# Editing a minibinder against Megasphaera elsdenii flavodoxin

A tryptophan stands out from a surface loop of *Megasphaera elsdenii* flavodoxin, beside other loops rich in glycine, serine and threonine. This protein is the target for a 67-residue helical minibinder.

Target sequence: MVEIVYWSGTGNTEAMANEIEAAVKAAGADVESVRFEDTNVDDVASKDVILLGCPAMGSEELEDSVVEPFFTDLAPKLKGKKVGLFGSYGWGSGEWMDAWKQRTEDTGATVIGTAIVNEMPDNAPECKELGEAAAKA

Starting binder: QPSPEEMKEAWRRVDRIAERHPRLRLIEVGAAPALIALLREIVAAGEDVEEARAAIAVFERFLRAKQ

Predicted starting complex, target first:
């Protein structure tokens, strides 16, 4: 079971989550997609493969009212898990994702891939690649 | 193209405006046109005019530089 958990305020990262979910299904794996607000740390930590989505916010940071507290609580439970990360960005060069990947690796998780898209995903090959990687993990 | 310092200051202005306009906190960075549109609505309402105009100017320079 692949678990996709995402936050999206204006829909960019949600569109990425939809593309990733479709790619996991097309690769033949069970998948479920939920917003951070609609789940909890224990349910997410119970899954084998976890894909976390958050856009770059402000000056290339994680969203700080929902995602940051959730990840802080999730991080101790990620050791040995397979984790993918995704999100949309605007003007930076992916700094938030670099930092988030490092934090995730520091938990003892294996980062199976990342997917970033500038603005709206129009044709998002990184989303397909991440979904396929998650299905095979 | 705006400098990193200019972009940081523009985001600080947005954070201050968002205290009174919490919808701003929902806008992903990748939705820069939506951010500018909401800031223009705030200016049209006569609220936070100088702060909002200063932020708009920086974000518009960023978008023009991407073209």
């Amino acid at each position: 079971m692949v678990e996709i958990v995402y936050w999206s305020g204006t829909g960019n990262t949600e569109a990425m989550a939809n593309e990733i979910e479709a790619a996991v299904k097309a690769a033949g794996a069970d998948v479920e997609s939920v917003r951070f607000e609609d789940t909890n740390v224990d349910d997410v930590a119970s899954k084998d493969v976890i894909l976390l989505g958050c856009p770059a916010m402000g000056s290339e940071e994680l969203e700080d009212s929902v995602v940051e507290p959730f990840f802080t609580d999730l991080a101790p439970k990620l050791k040995g898990k397979k984790v993918g990360l995704f999100g949309s960005y605007g003007w930076g060069s992916g700094e938030w994702m670099d930092a988030w990947k490092q934090r995730t690796e520091d938990t003892g998780a294996t980062v199976i891939g990342t997917a970033i898209v500038n603005e709206m995903p129009d044709n998002a090959p990184e989303c397909k690649e991440l979904g396929e990687a998650a299905a095979k993990a | 193209q705006p400098s990193p310092e200019e972009m940081k200051e523009a985001w600080r202005r947005v954070d201050r405006i968002a205290e009174r306009h919490p919808r701003l906190r929902l806008i992903e960075v990748g939705a820069a046109p939506a951010l500018i549109a909401l800031l223009r609505e705030i200016v049209a309402a006569g609220e936070d005019v100088e702060e909002a105009r200063a932020a708009i100017a920086v974000f518009e320079r960023f978008l023009r530089a991407k073209q």

Every structure and effect described here is a computed prediction, with no experiment behind it.

## W11L

Binder Trp11, in helix 1, becomes leucine; it has no contacts to assign, because the starting design has no reliable pose. W11L appears to have no effect on predicted binding. The variant is equally unplaced, so the start remains the running best.

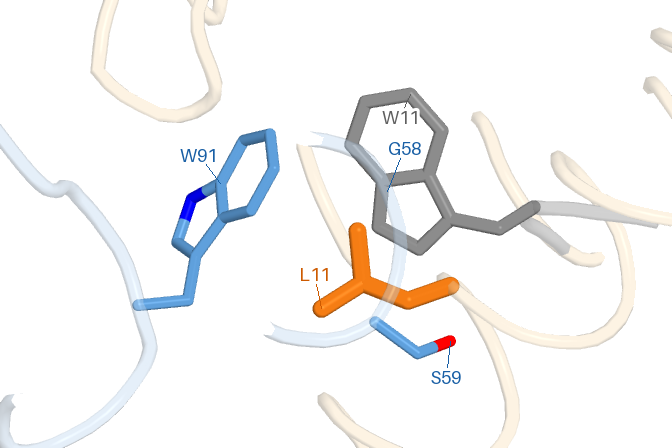
W11L near target Gly58, Ser59 and Trp91, with the old side chain gray, the new one orange and target residues blue. The close-ups each come from a single predicted structure, whose polar contacts are dashed; the discussion ignores those that don't recur across predictions.

## L26G+A34P

Binder Leu26 in helix 2 becomes glycine, and Ala34 in helix 3 becomes proline. In summary, predicted binding moves in neither direction. There is still no credible docking to interpret.

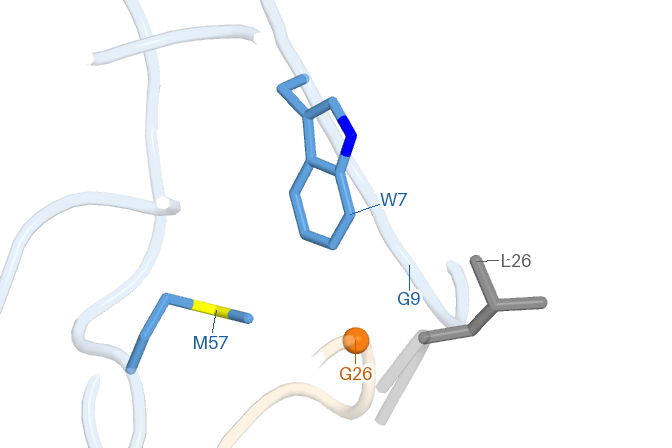
L26G near target Trp7, Gly9 and Met57.

## I27Y+G30F

Binder Ile27 and Gly30, in the loop between helices 2 and 3, both become aromatic. Were the binder to take on I27Y+G30F, the expected result would be no change in binding. The added rings do not settle it on the target.

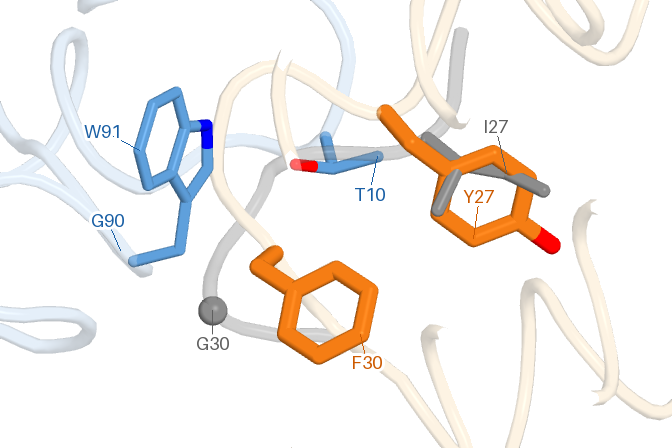
I27Y+G30F, with the old binder laid onto the new pose, near target Thr10, Gly90 and Trp91.

## R25K+V29S

Binder Arg25 in helix 2 becomes lysine, and loop residue Val29 becomes serine. Here's what the pair does: it raises predicted affinity greatly, giving a defined pose and a new running best.

Binder Ser29 makes a backbone-to-backbone hydrogen bond with target Ala56, and its hydroxyl bonds to the backbones of Ala56 and Gly90. Lys25 only grazes target Trp7, Met57 and Ser65. A small polar side chain plausibly suits this exposed backbone, though the two edits cannot be separated here.

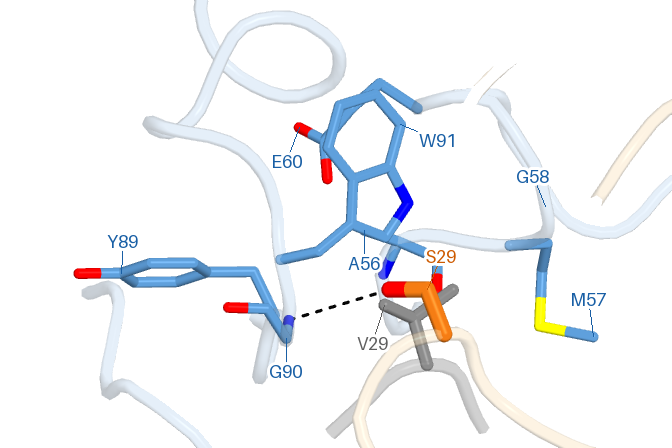
V29S among target Ala56, Met57, Gly90 and Trp91.

## P4M+S29V

Binder Pro4 in helix 1, which brushes target Trp91, becomes methionine, while Ser29 trades its bonded hydroxyl for valine's methyl groups. P4M+S29V appears to impair predicted binding.

Both new residues pack against Trp91, and Val29 keeps the backbone pairing with Ala56. The side-chain hydrogen bonds are gone, however, and packing may not repay them, although Met4 could share the blame.

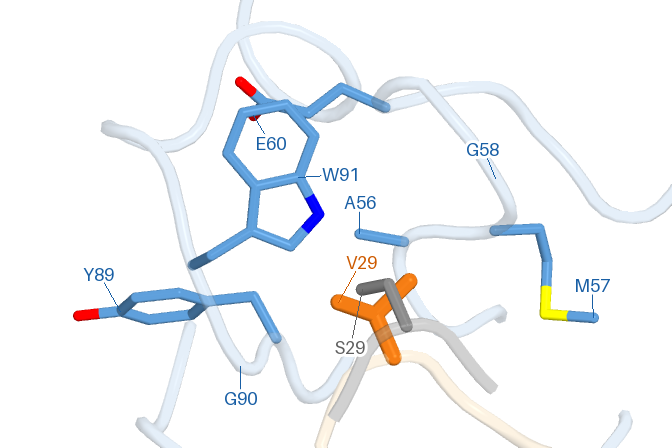
S29V among target Ala56, Met57, Gly90 and Trp91.

## E28L+S29W

Binder Glu28, hydrogen-bonded to target Ser8, Gly9 and Thr10, becomes leucine, and its loop neighbor Ser29 becomes tryptophan. The direction for predicted binding is steeply downward. No reliable pose survives, probably because two polar anchors give way to hydrophobic bulk at once.

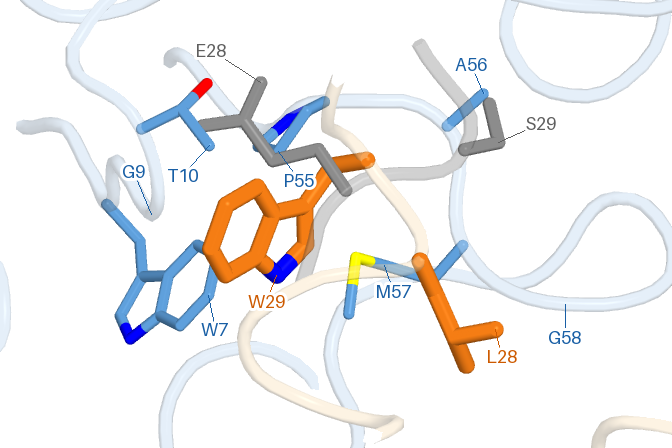
E28L+S29W near target Gly9, Thr10, Ala56 and Met57.

## S29N

Binder Ser29, bonded to target Ala56 and Gly90, becomes asparagine. Were the binder to adopt S29N, modelled binding would stay about the same, so the running best keeps serine.

Asn29 retains the Ala56 pairing, bonds to the backbones of target Gly58 and Gly90, and rests against Trp91. Binder Glu28 meanwhile loses its bonds to Ser8 and Gly9, so gains and losses may cancel.

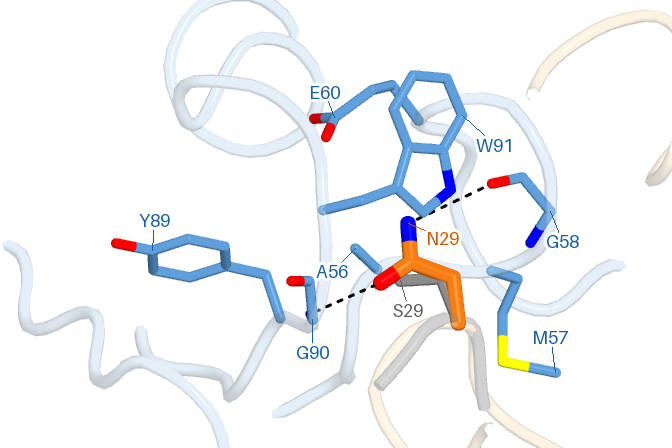
S29N among target Ala56, Gly58, Gly90 and Trp91.

## K25R+A37G

Binder Lys25, at the fringe of the interface, returns to arginine, and Ala37 in helix 3, which has no lasting target contact, becomes glycine. Together they lower predicted affinity.

Arg25 gains a salt bridge to target Asp64, but binder Glu28 loses a hydrogen bond to Thr10. Glycine may also loosen helix 3; either edit could be responsible.

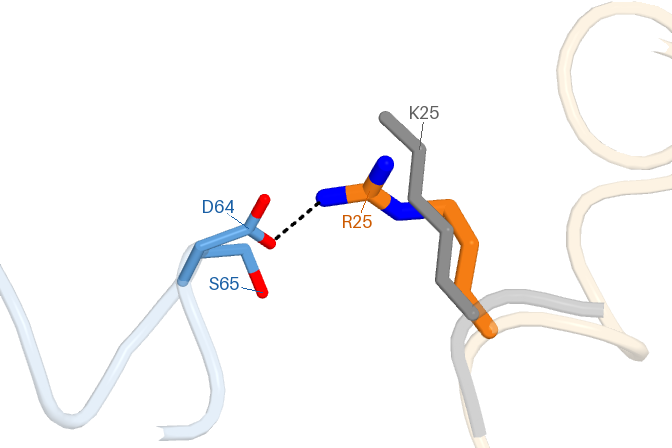
K25R beside target Asp64 and Ser65.

## L26E+A34P

Binder Leu26, lightly touching target Trp7, Gly9, Thr10 and Met57, becomes glutamate, and Ala34, with no steady contact, becomes proline. L26E+A34P appears to weaken computed binding.

Neither new residue does more than skim the target. Binder Glu28 loses its bond to Ser8, and Ser29 its bond to Gly90, suggesting that changes flanking the loop disturb how it sits.

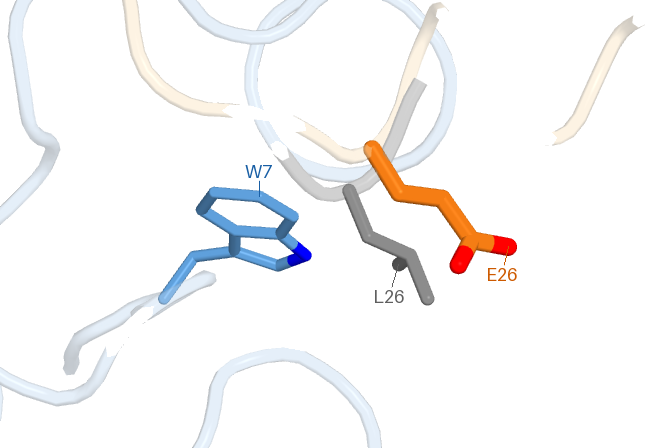
L26E beside target Trp7.

## P4E+S29N

Binder Pro4, at the edge of target Trp91, becomes glutamate, and Ser29, bonded to Ala56 and Gly90, again becomes asparagine. The direction for predicted binding is sharply upward, and this variant becomes the running best.

Glu4 lies against Trp91, while Asn29 bonds to the backbones of target Gly58, Gly90 and Trp91. Since S29N alone is neutral, Glu4 seems to make the difference, either by itself or by helping the asparagine settle. Simple contact with Trp91 is a doubtful explanation, as Met4 makes it too.

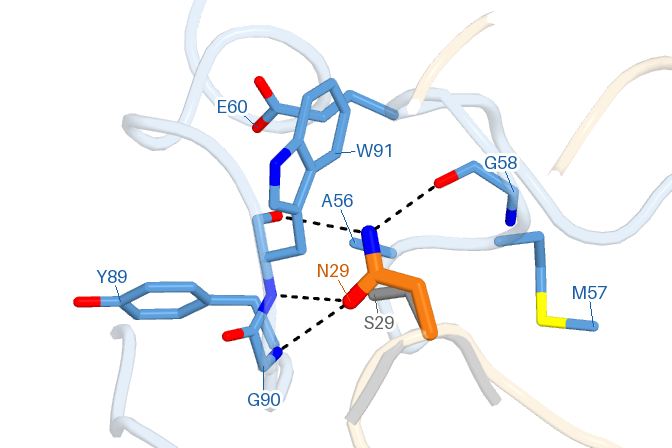
S29N, made alongside P4E, among target Ala56, Gly58, Gly90 and Trp91.

## N29P+F62Y

Binder Asn29, paired with target Ala56, becomes proline, and Phe62 in helix 4, which leans on Trp91, becomes tyrosine. Were the binder to take on both, the result would be a large predicted loss of binding.

The complex no longer has a trustworthy pose. Proline has neither a backbone NH nor a polar side chain to donate hydrogen bonds, making it the likelier culprit, though Tyr62 is not tested alone.

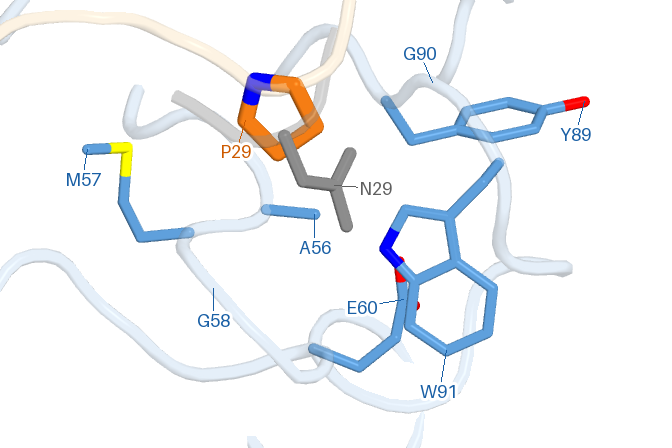
N29P among target Ala56, Gly58, Gly90 and Trp91.

## N29S+G30S

Binder Asn29, bonded to target Gly58, Gly90 and Trp91, becomes serine, as does Gly30, which just reaches Asn12, Tyr89, Gly90 and Glu119. Here's what that does: it lowers predicted affinity substantially.

Ser30 bonds to target Asn12 and presses against Tyr89 and Glu119. Binder Glu4 loses its Trp91 packing and lies near the like-charged target Glu95. A side chain at position 30 may shift the pose, but losing Asn29 could matter too.

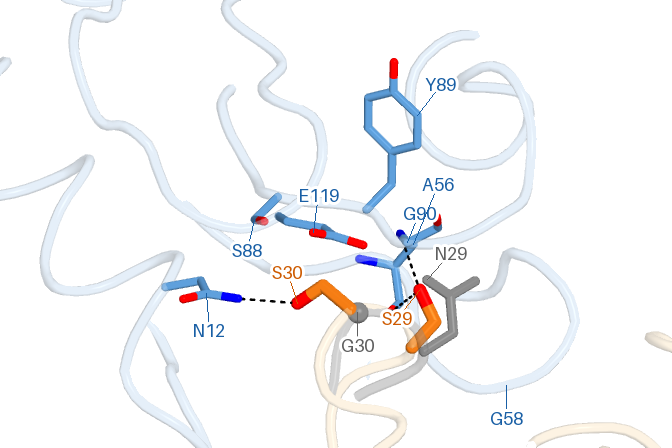
N29S+G30S near target Asn12, Ala56, Tyr89 and Glu119.

## A37G

Binder Ala37, which makes no persistent target contact, now becomes glycine on its own. A37G appears to impair predicted binding. Gly37 makes no steady contact either, so the contacts offer no explanation; glycine's poor helix propensity is a reasonable guess.

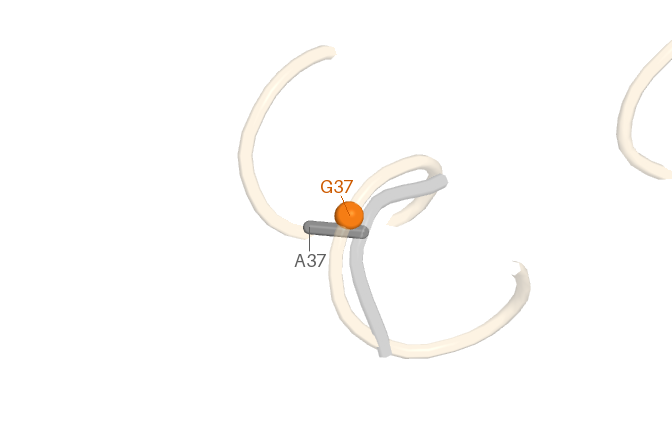
A37G, with no target residue close enough to draw.

## P33R

Binder Pro33, early in helix 3 and without a stable target contact, becomes arginine. In summary, predicted binding moves upward, and the edit joins the running best.

Arg33 finds no steady partner, so the effect is probably indirect, through local backbone geometry or attraction to an acidic target. Binder Glu28 regains its bond to target Ser8 and Trp11 returns to Trp91. In exchange, binder Glu4 and Lys8 stop packing against that ring, and Asn29 loses its Gly90 bond.

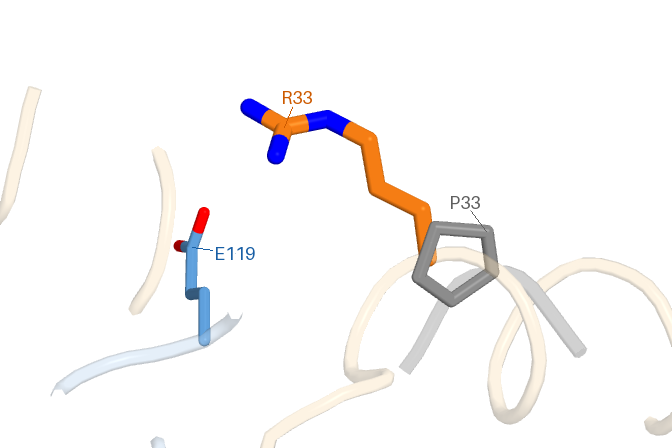
P33R with target Glu119.

## A32Y

Binder Ala32 in helix 3, sitting against target Trp91, becomes tyrosine. With A32Y, the binder would be expected to bind far more weakly.

Tyr32 packs against Gly90 instead, and the hydrogen bonds from binder Asn29 to target Glu60 and from Gly30 to Asn12 disappear. The ring is probably too large for this space and displaces the loop.

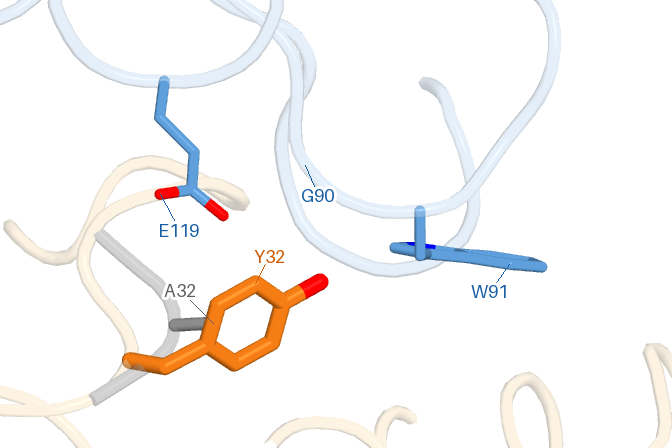
A32Y near target Gly90, Trp91 and Glu119.

## G30D

Binder Gly30, whose backbone bonds to target Asn12, becomes aspartate. Here's what G30D does: it lowers predicted affinity sharply.

Asp30 bonds to target Asn12 and Ser88 but brings its negative charge against Glu119, and binder Glu28 loses its backbone bond to Thr10. Both serine and aspartate add contacts here in variants that fare much worse, which suggests there is little room for a side chain.

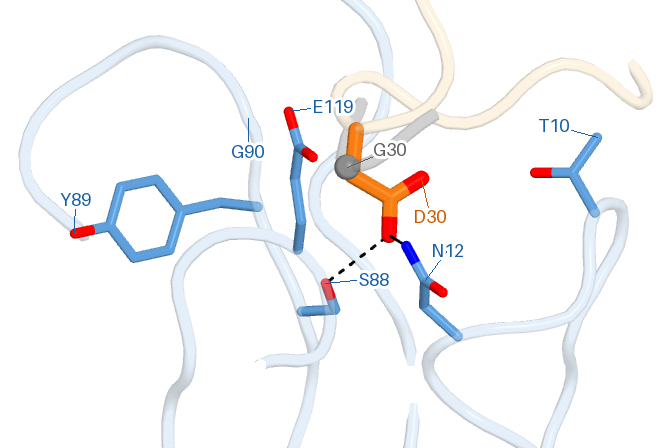
G30D among target Asn12, Ser88, Tyr89 and Glu119.

## The design with P4E+R25K+V29N+P33R

The best design overall carries these four edits, has a confidently modelled interface and is predicted to bind far better than the start.

Final binder: QPSEEEMKEAWRRVDRIAERHPRLKLIENGAARALIALLREIVAAGEDVEEARAAIAVFERFLRAKQ

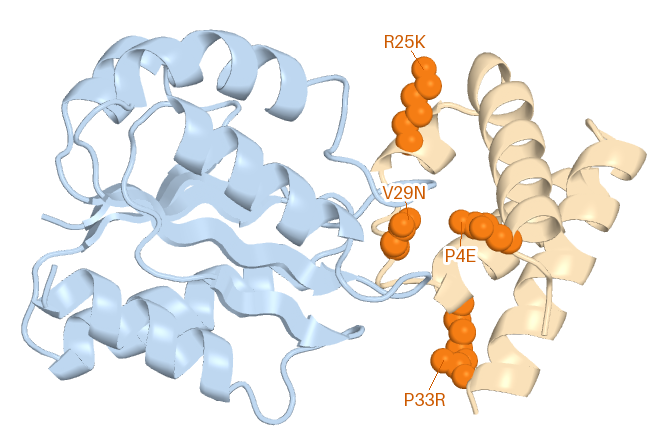
The whole final complex, with the target pale blue, the binder pale orange and side chains that differ from the start as orange spheres.

## What this target wants from a binder

The predictions favor a polar loop that satisfies the target's exposed backbone. Binder Glu28 sets its carboxylate among the backbone groups of target Gly9 through Thr13 and the hydroxyls of Ser8, Thr10 and Thr13. Position 29 suits a compact hydrogen-bonding residue, serine or, with Glu4 present, asparagine, which in the final design pairs with target Ala56 and bonds to Gly58 and Glu60. Position 30 does best as glycine.

They also favor a hydrophobic cradle for target Trp91, built from binder Trp11, a small Ala32, Leu35, Phe59, Phe62 and Leu63. Alongside, binder Lys66 forms a salt bridge with target Glu119. Away from direct contact, helix 3 does better with arginine than proline at 33, and with alanine than glycine at 37.

The predictions argue against bulk at binder position 32 and aspartate at 30 and, less cleanly because those edits come in pairs, against hydrophobic residues at 28 or 29 and proline at 29. New contacts seem a poor bargain when they unseat the loop.